Q: The target is a YbjN domain-containing protein from Moraxella, with this sequence: MMMTMKLLKKLKQLLNIDTPQDDTAKPISTQTLADTDNPMANVKPSCDTLEHLPITSAIANWLDSHDWQYEHRPSDAYGMMPSGVAQVHYLIVPFGDGDEDWTCVFRINERTHLVSVFGVLTDVVPVTHYAPMMMSLAMANLGIPFGNLELDPTDGEVRAKASFDAEFTTITDHALDCYLQGVASLTELAQKLYRDVMSEQEPSPIVLDYLNLHHSPDDEQDQSPSGSFFEPTQQYQ

The starting design is a 72-residue minibinder: GPTVPELLEDPEVREMVIQVFLEALRKAKADGASPGELRRQLMKVMSVASAMGLMSPELHRRIMAVYRAPTQ

This is the structural model for those sequences.
């Protein structure tokens, strides 16, 4: 009986039966993508200066051929090239017409020749919906022949990702068109899954694990950076 | 001590837990929760009930009856 009363007390606190406050202040995780301390990011590189960045320049020229605006952000988080420029470069391209906006991000590693194309949703998943969203993404991923969908559990960001190795493939306009179209299609799928999850009531296995591991209801303060499991810089490698 | 799954083997304990779920929704309504706030509480209740292995067609129906009931 005492263990039952502890369970009921814990549930009442978890469900906010006796607490009033608003919970809308979810941090927007713009820092996960844009958090290089590199103020150079707003300048497009010229073709003459990009001989040291052949992959980045090829993609940037392709973006220019579509008259799309983009932001170039070098990142020194992964080290530097022998020439002294950053090894990793981001090209950030906003898409949408105000109703279903999303962001296309190219992550280019000029040393390894690895390129990832991301489609990033504008909306983030609240913690209460992580479990049903993770289940939906896992089920959808079984049917995706190339690329995948991801949820970042540190901030709830959802993205599509497709990656390729530019060492073994010439980067052509047609190939880039195909990668973009594929990632755009995966991003649209993720938006549909997000809308479905936000309208449904699905179980959360993570909540069950939490209840079994915690004895004190007061330990429910937004706790510590156990989110180190998914550090933002690891997600772009 | 007994685990949460072991406590929930007792039907009386299960019903006590279910009443906490229903009370959470009733209290949110009594406190004047907005439709969005009430929806978030519903999703939390459903998530916790499922995580505890308590969801069934009957429990789902009971939860939705409280959620959908008019506040007057």

How does it sit on the target?

A: The predictions give it no definite placement, so there are no dependable contacts to describe. Every structure here, like every gain, loss or tie in binding, is a computed estimate rather than a measurement.

Q: Does the variant with V17->L and V20->Q, both in the binder's second helix, lose predicted affinity?

A: Yes, it does. One valine grows and the other turns polar, but neither design has a reliable pose, so contacts cannot explain the loss. The start remains the working design.

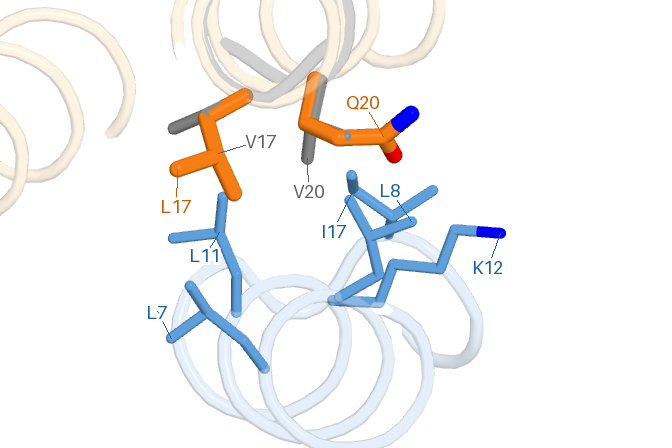
V17->L and V20->Q near target L8, L11 and K12, with old side chains gray, new ones orange and target residues blue. Each close-up shows one of several predicted models, with close polar atoms joined by dashes; the text follows the consensus of the predictions, so the two can differ.

Q: Is Q19->E, in the same helix, predicted to strengthen or weaken binding?

A: Neither; predicted binding stays about the same. The edit adds a negative charge with little change in size, and the binder's placement remains uncertain. It is not kept.

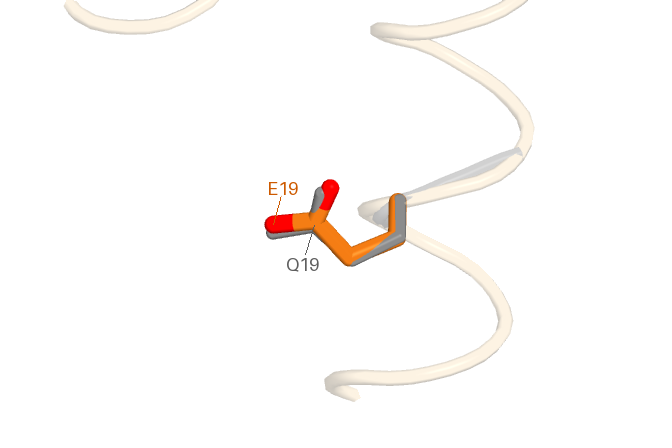
Q19->E, with no target residue near enough to draw.

Q: Does the A28->P variant bind more tightly than the working design in the predictions?

A: No, modelled binding is essentially unchanged. Proline restricts the backbone, but at this spot in the second helix it makes no consistent contact with the target. The working design stands.

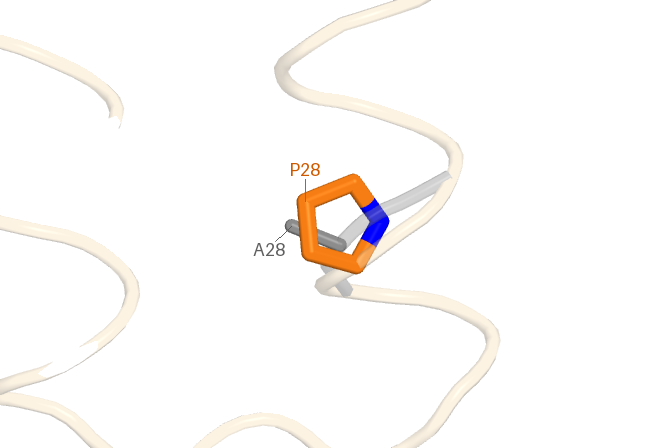
A28->P, with no target residue within drawing range.

Q: Assuming a variant with L7->R and M52->I were built, would it beat the working design?

A: Probably not; it is predicted to fall short. The first helix gains a charge, and the third trades a flexible side chain for a branched one. Without a dependable pose, the cause stays open.

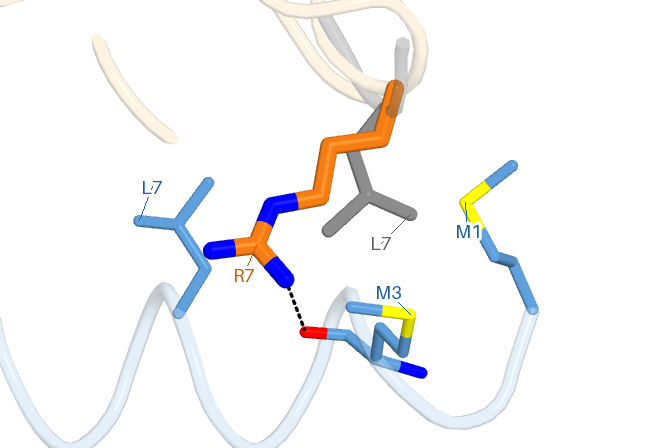
L7->R beside target M1, M3 and L7.

Q: Is the combination of L7->I, V45->W and S50->L deleterious to binding?

A: Yes, it is predicted to be. It adds hydrophobic bulk to the third helix and reshapes a side chain in the first, yet no clear binding mode emerges to explain the decline.

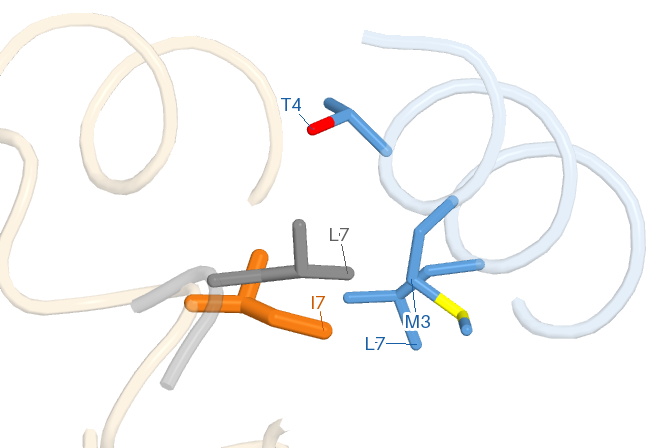
L7->I beside target M3, T4 and L7.

Q: Is M16->Y with F21->G a neutral change as far as binding goes?

A: No, it is computed to be detrimental. Glycine removes a large side chain and tends to loosen helices, so the second helix may suffer. That is only an inference, since the pose is still unresolved and tyrosine arrives too.

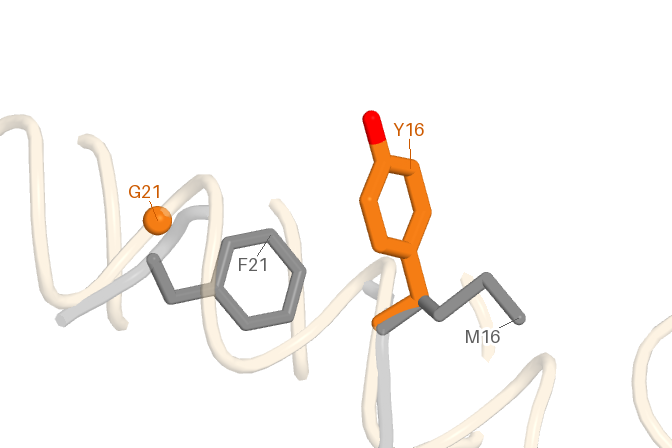
M16->Y and F21->G, with no target residue close enough to show.

Q: Does the variant with P5->E, Q19->E and M43->R lose predicted affinity?

A: No, it gains affinity in the model, and the binder now has a defined pose. In its third helix, R43 lies against target V124, V127, D155 and G156, and hydrogen-bonds to Y130 and the backbones of P153 and F230. Arginine can donate several such bonds where methionine offers none. In the first helix, E5 rests on target L208 and hydrogen-bonds to N212.

Binder E19 has no regular partner and was neutral alone, so the other two edits are likelier contributors, though neither is isolated. All three enter the working design.

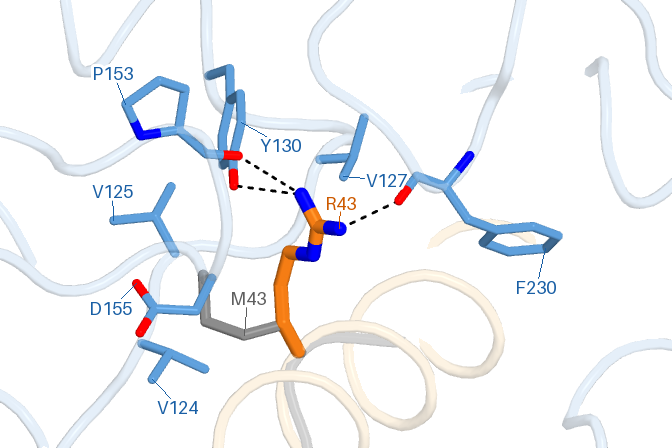
M43->R among target V124, V127, Y130, P153, D155 and F230.

Q: Are E5->I, G36->Q and M52->L together predicted to strengthen or weaken binding?

A: To weaken it greatly, and the pose becomes uncertain. Isoleucine cannot repeat binder E5's hydrogen bond to target N212, and leucine reshapes the side chain that lay against target L208 and L211. Binder G36 only grazed target Q31 and D35. Any of the edits could contribute, and none is kept.

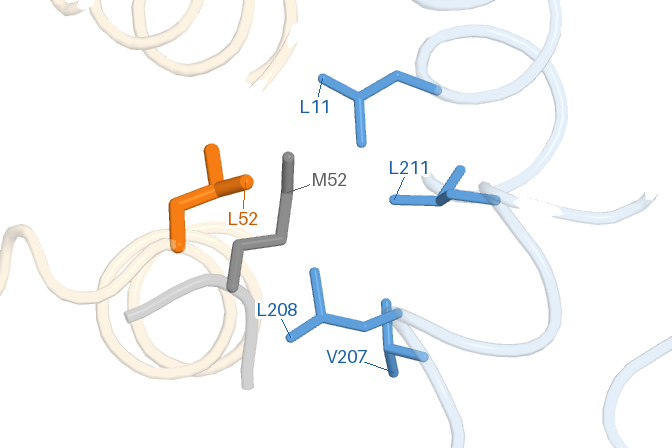
M52->L near target L11, V207, L208 and L211.

Q: Does the S50->D variant bind more tightly than the working design in the predictions?

A: Yes, it is modelled as tighter. This third-helix serine only brushed target P126, T128, H129 and P203. Aspartate hydrogen-bonds to T128 and H129 and sits against P203, probably because its carboxylate reaches donors that serine hardly could.

Elsewhere, binder R39 gains contact with target D155 and binder R43 bonds to the backbone of target T154, while binder M52 leaves target L208. As the sole edit, D50 earns the credit and is carried forward.

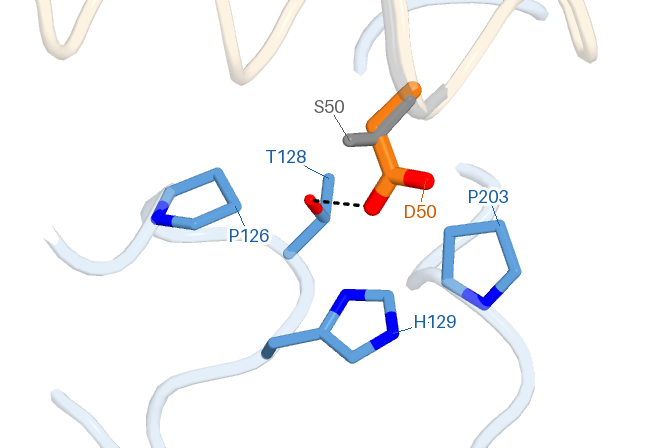
S50->D with target P126, T128, H129 and P203.

Q: Assuming a variant with P35->A and R43->Y were built, would it beat the working design?

A: Probably not; its predicted binding is weaker. Tyrosine keeps the hydrogen bond to target Y130 and still touches V127 and D155, but lacks arginine's bonds to the P153 and T154 backbones. Binder R39 loses its salt bridge to target D155, and alanine gives up binder P35's contacts with target D35 and D37. An aromatic ring seems an incomplete substitute for arginine, though the two edits cannot be separated.

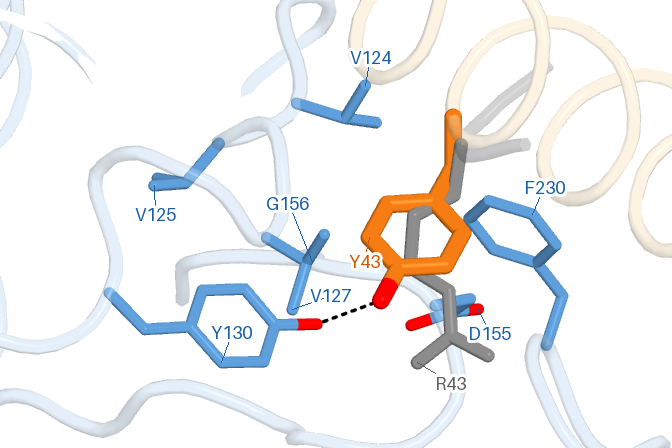
R43->Y among target V124, V127, Y130, D155 and F230.

Q: Is M16->Q with R61->A deleterious to binding?

A: No; it is predicted to be highly advantageous, and both edits join the working design. Binder M16 touched target T4 and L8, whereas glutamine keeps only L8. Position 61, in the fourth helix, has no lasting target contact before or after.

Binder V45 now meets target L15 as binder K44 leaves it, and binder M64 reaches target D123. That suggests a small resettling, but the contacts do not explain so large a gain.

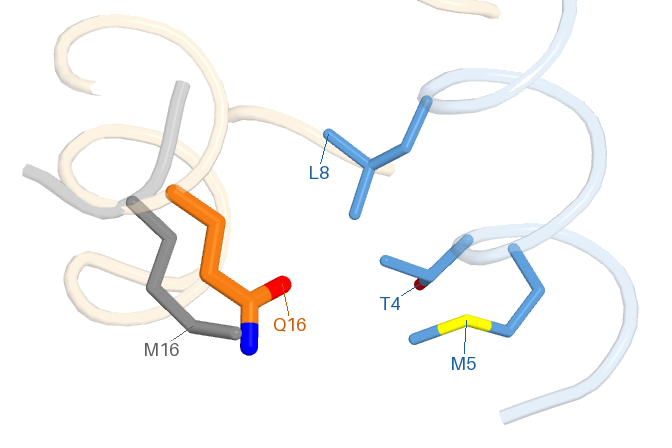
M16->Q beside target T4, M5 and L8.

Q: Is the combination of T3->I, E23->K and L42->M neutral for binding?

A: No, it is predicted to be severely detrimental, with no trustworthy pose left. Binder T3, in a loop, only skimmed target N212, while binder E23 lay against target I17 and binder L42 against target V124. The charge reversal at 23 or the altered packing at 42 could be responsible, but neither is tested alone.

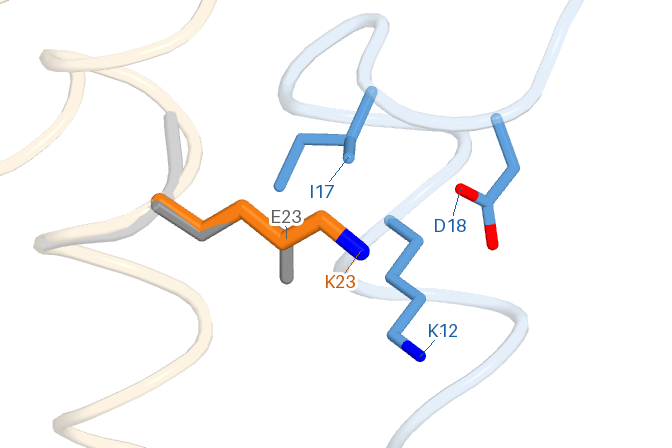
E23->K near target K12, I17 and D18.

Q: Does the variant with H60->N and R68->Q, both in the fourth helix, lose predicted affinity?

A: Yes, a great deal. Binder H60 hydrogen-bonded to target D123 and binder R68 lightly touched target T122; neither replacement holds a contact. Binder R39 and R40 also come away from target D155, and binder R43 loses its bond to the backbone of target P153. Binder V48 does gain target L14. The fourth helix may help hold the neighboring polar contacts in place, so that changes there spread.

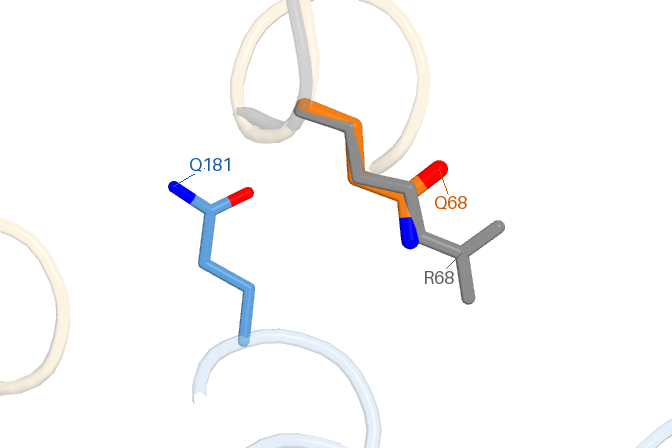
R68->Q beside target Q181.

Q: Is A28->P with P57->E predicted to strengthen or weaken binding?

A: To strengthen it, and both edits are carried forward. The contacts offer no explanation: neither position engages the target consistently, before or after, and binder V20 even loses target L11. An effect on the binder's own shape is possible. A28->P was neutral alone, but in a design without a settled pose, so the credit cannot simply go to P57->E in the fourth helix.

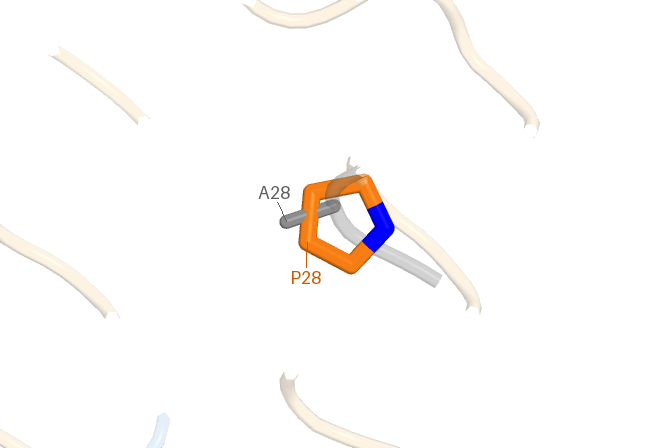
A28->P, with no target residue near enough to appear.

Q: Does the variant with L7->P and A51->G bind more tightly than the working design in the predictions?

A: No; modelled binding is far weaker and the placement becomes unreliable. Binder L7 rested on target M3 and L7, and binder A51 on target V207. Proline and glycine both tend to destabilize helices, so the pair plausibly harms the first and third helices as well as their hydrophobic contacts.

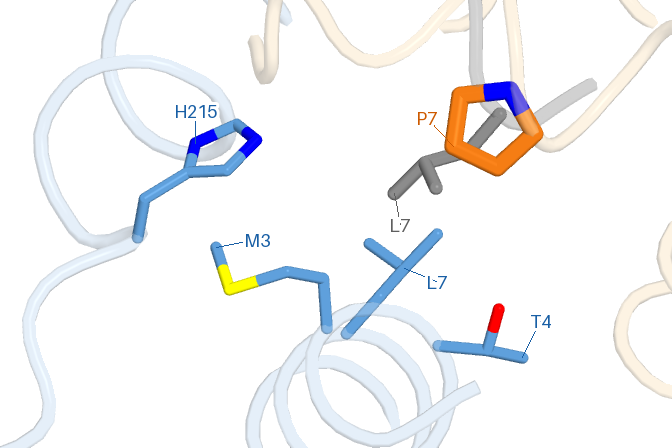
L7->P near target M3, T4, L7 and H215.

Q: Assuming a variant with V4->A, V13->P and K27->L were built, would it beat the working design?

A: Probably not; it is predicted to fall far short, with no dependable pose. Binder V4 nestled against target L208, L211 and N212, with a backbone hydrogen bond to N212, and alanine would fill less of that space. Binder V13 touched target T4, and proline there may distort the second helix. Binder K27 lay along target I17. The edits' separate costs are unknown.

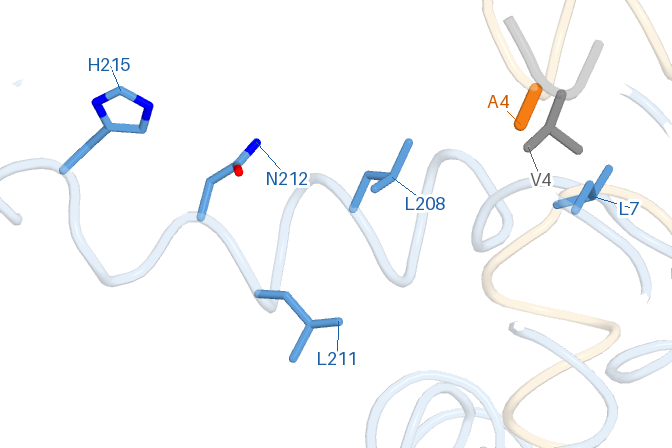
V4->A among target L7, L208, L211, N212 and H215.

Q: Is A24->L with R43->M deleterious to binding?

A: Yes, strongly so in the prediction, and the binder loses its defined placement. Methionine cannot make arginine's hydrogen bonds to target Y130 and the backbones of P153, T154 and F230. Binder A24 sat against target L15 and I17, where leucine may be too bulky. Both replacements for R43 accompany losses, which suggests it matters, although each comes with a second edit.

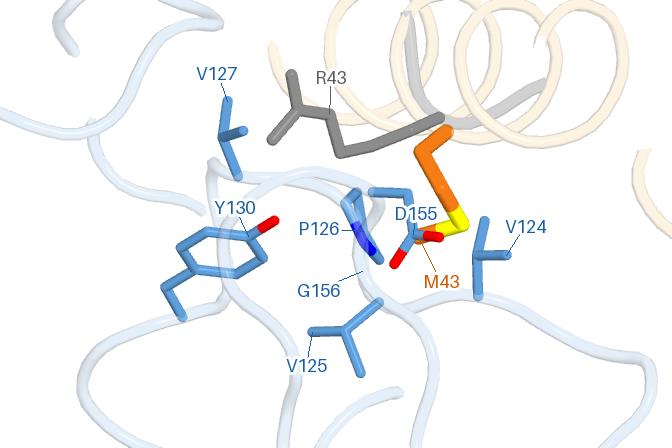
R43->M among target V124, P126, V127, Y130 and D155.

Q: Which design comes out best overall?

A: The one carrying P5->E, M16->Q, Q19->E, A28->P, M43->R, S50->D, P57->E and R61->A. It has a confidently modelled interface and far better predicted binding than the start.

Its sequence is: GPTVEELLEDPEVREQVIEVFLEALRKPKADGASPGELRRQLRKVMSVADAMGLMSEELHARIMAVYRAPTQ

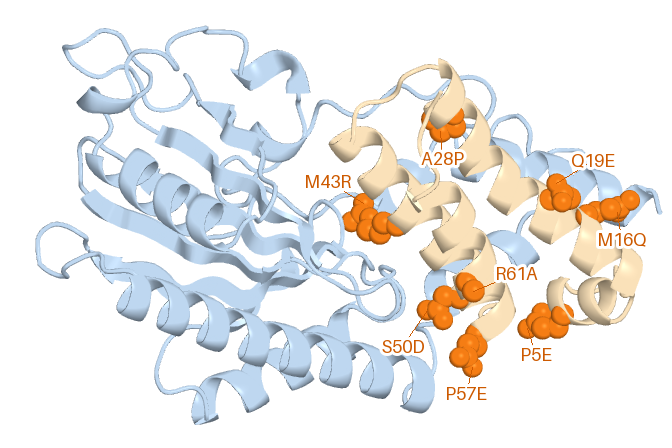
The whole final complex, with the target pale blue, the binder pale orange and side chains that differ from the start as orange spheres.

Q: What does this target want from a binder?

A: The predictions favor polar side chains facing the target's loops. Aspartate at binder position 50, bonding to target T128 and H129, is the only gain traced to a single edit. Arginine at 43 supplies hydrogen bonds to target Y130 and nearby backbone. Binder R39 forms salt bridges with target D155 and E157, and binder H60 bonds to target D123.

Against the target's helices, they favor well-fitted hydrophobic side chains. Binder V4, A51 and M52 cover target V207, L208 and L211, with binder E5 bonding to target N212 alongside. Binder L7, V17, F21, A24 and V48 cover target M3, L7, L11, L14 and L15.

They disfavor proline or glycine at helical contact positions, replacing R43, and altering H60 and R68 together. Shrinking V4 or enlarging A24 also looks risky. These cautions all come from combined edits, so they are firmer about the combinations than about any one position.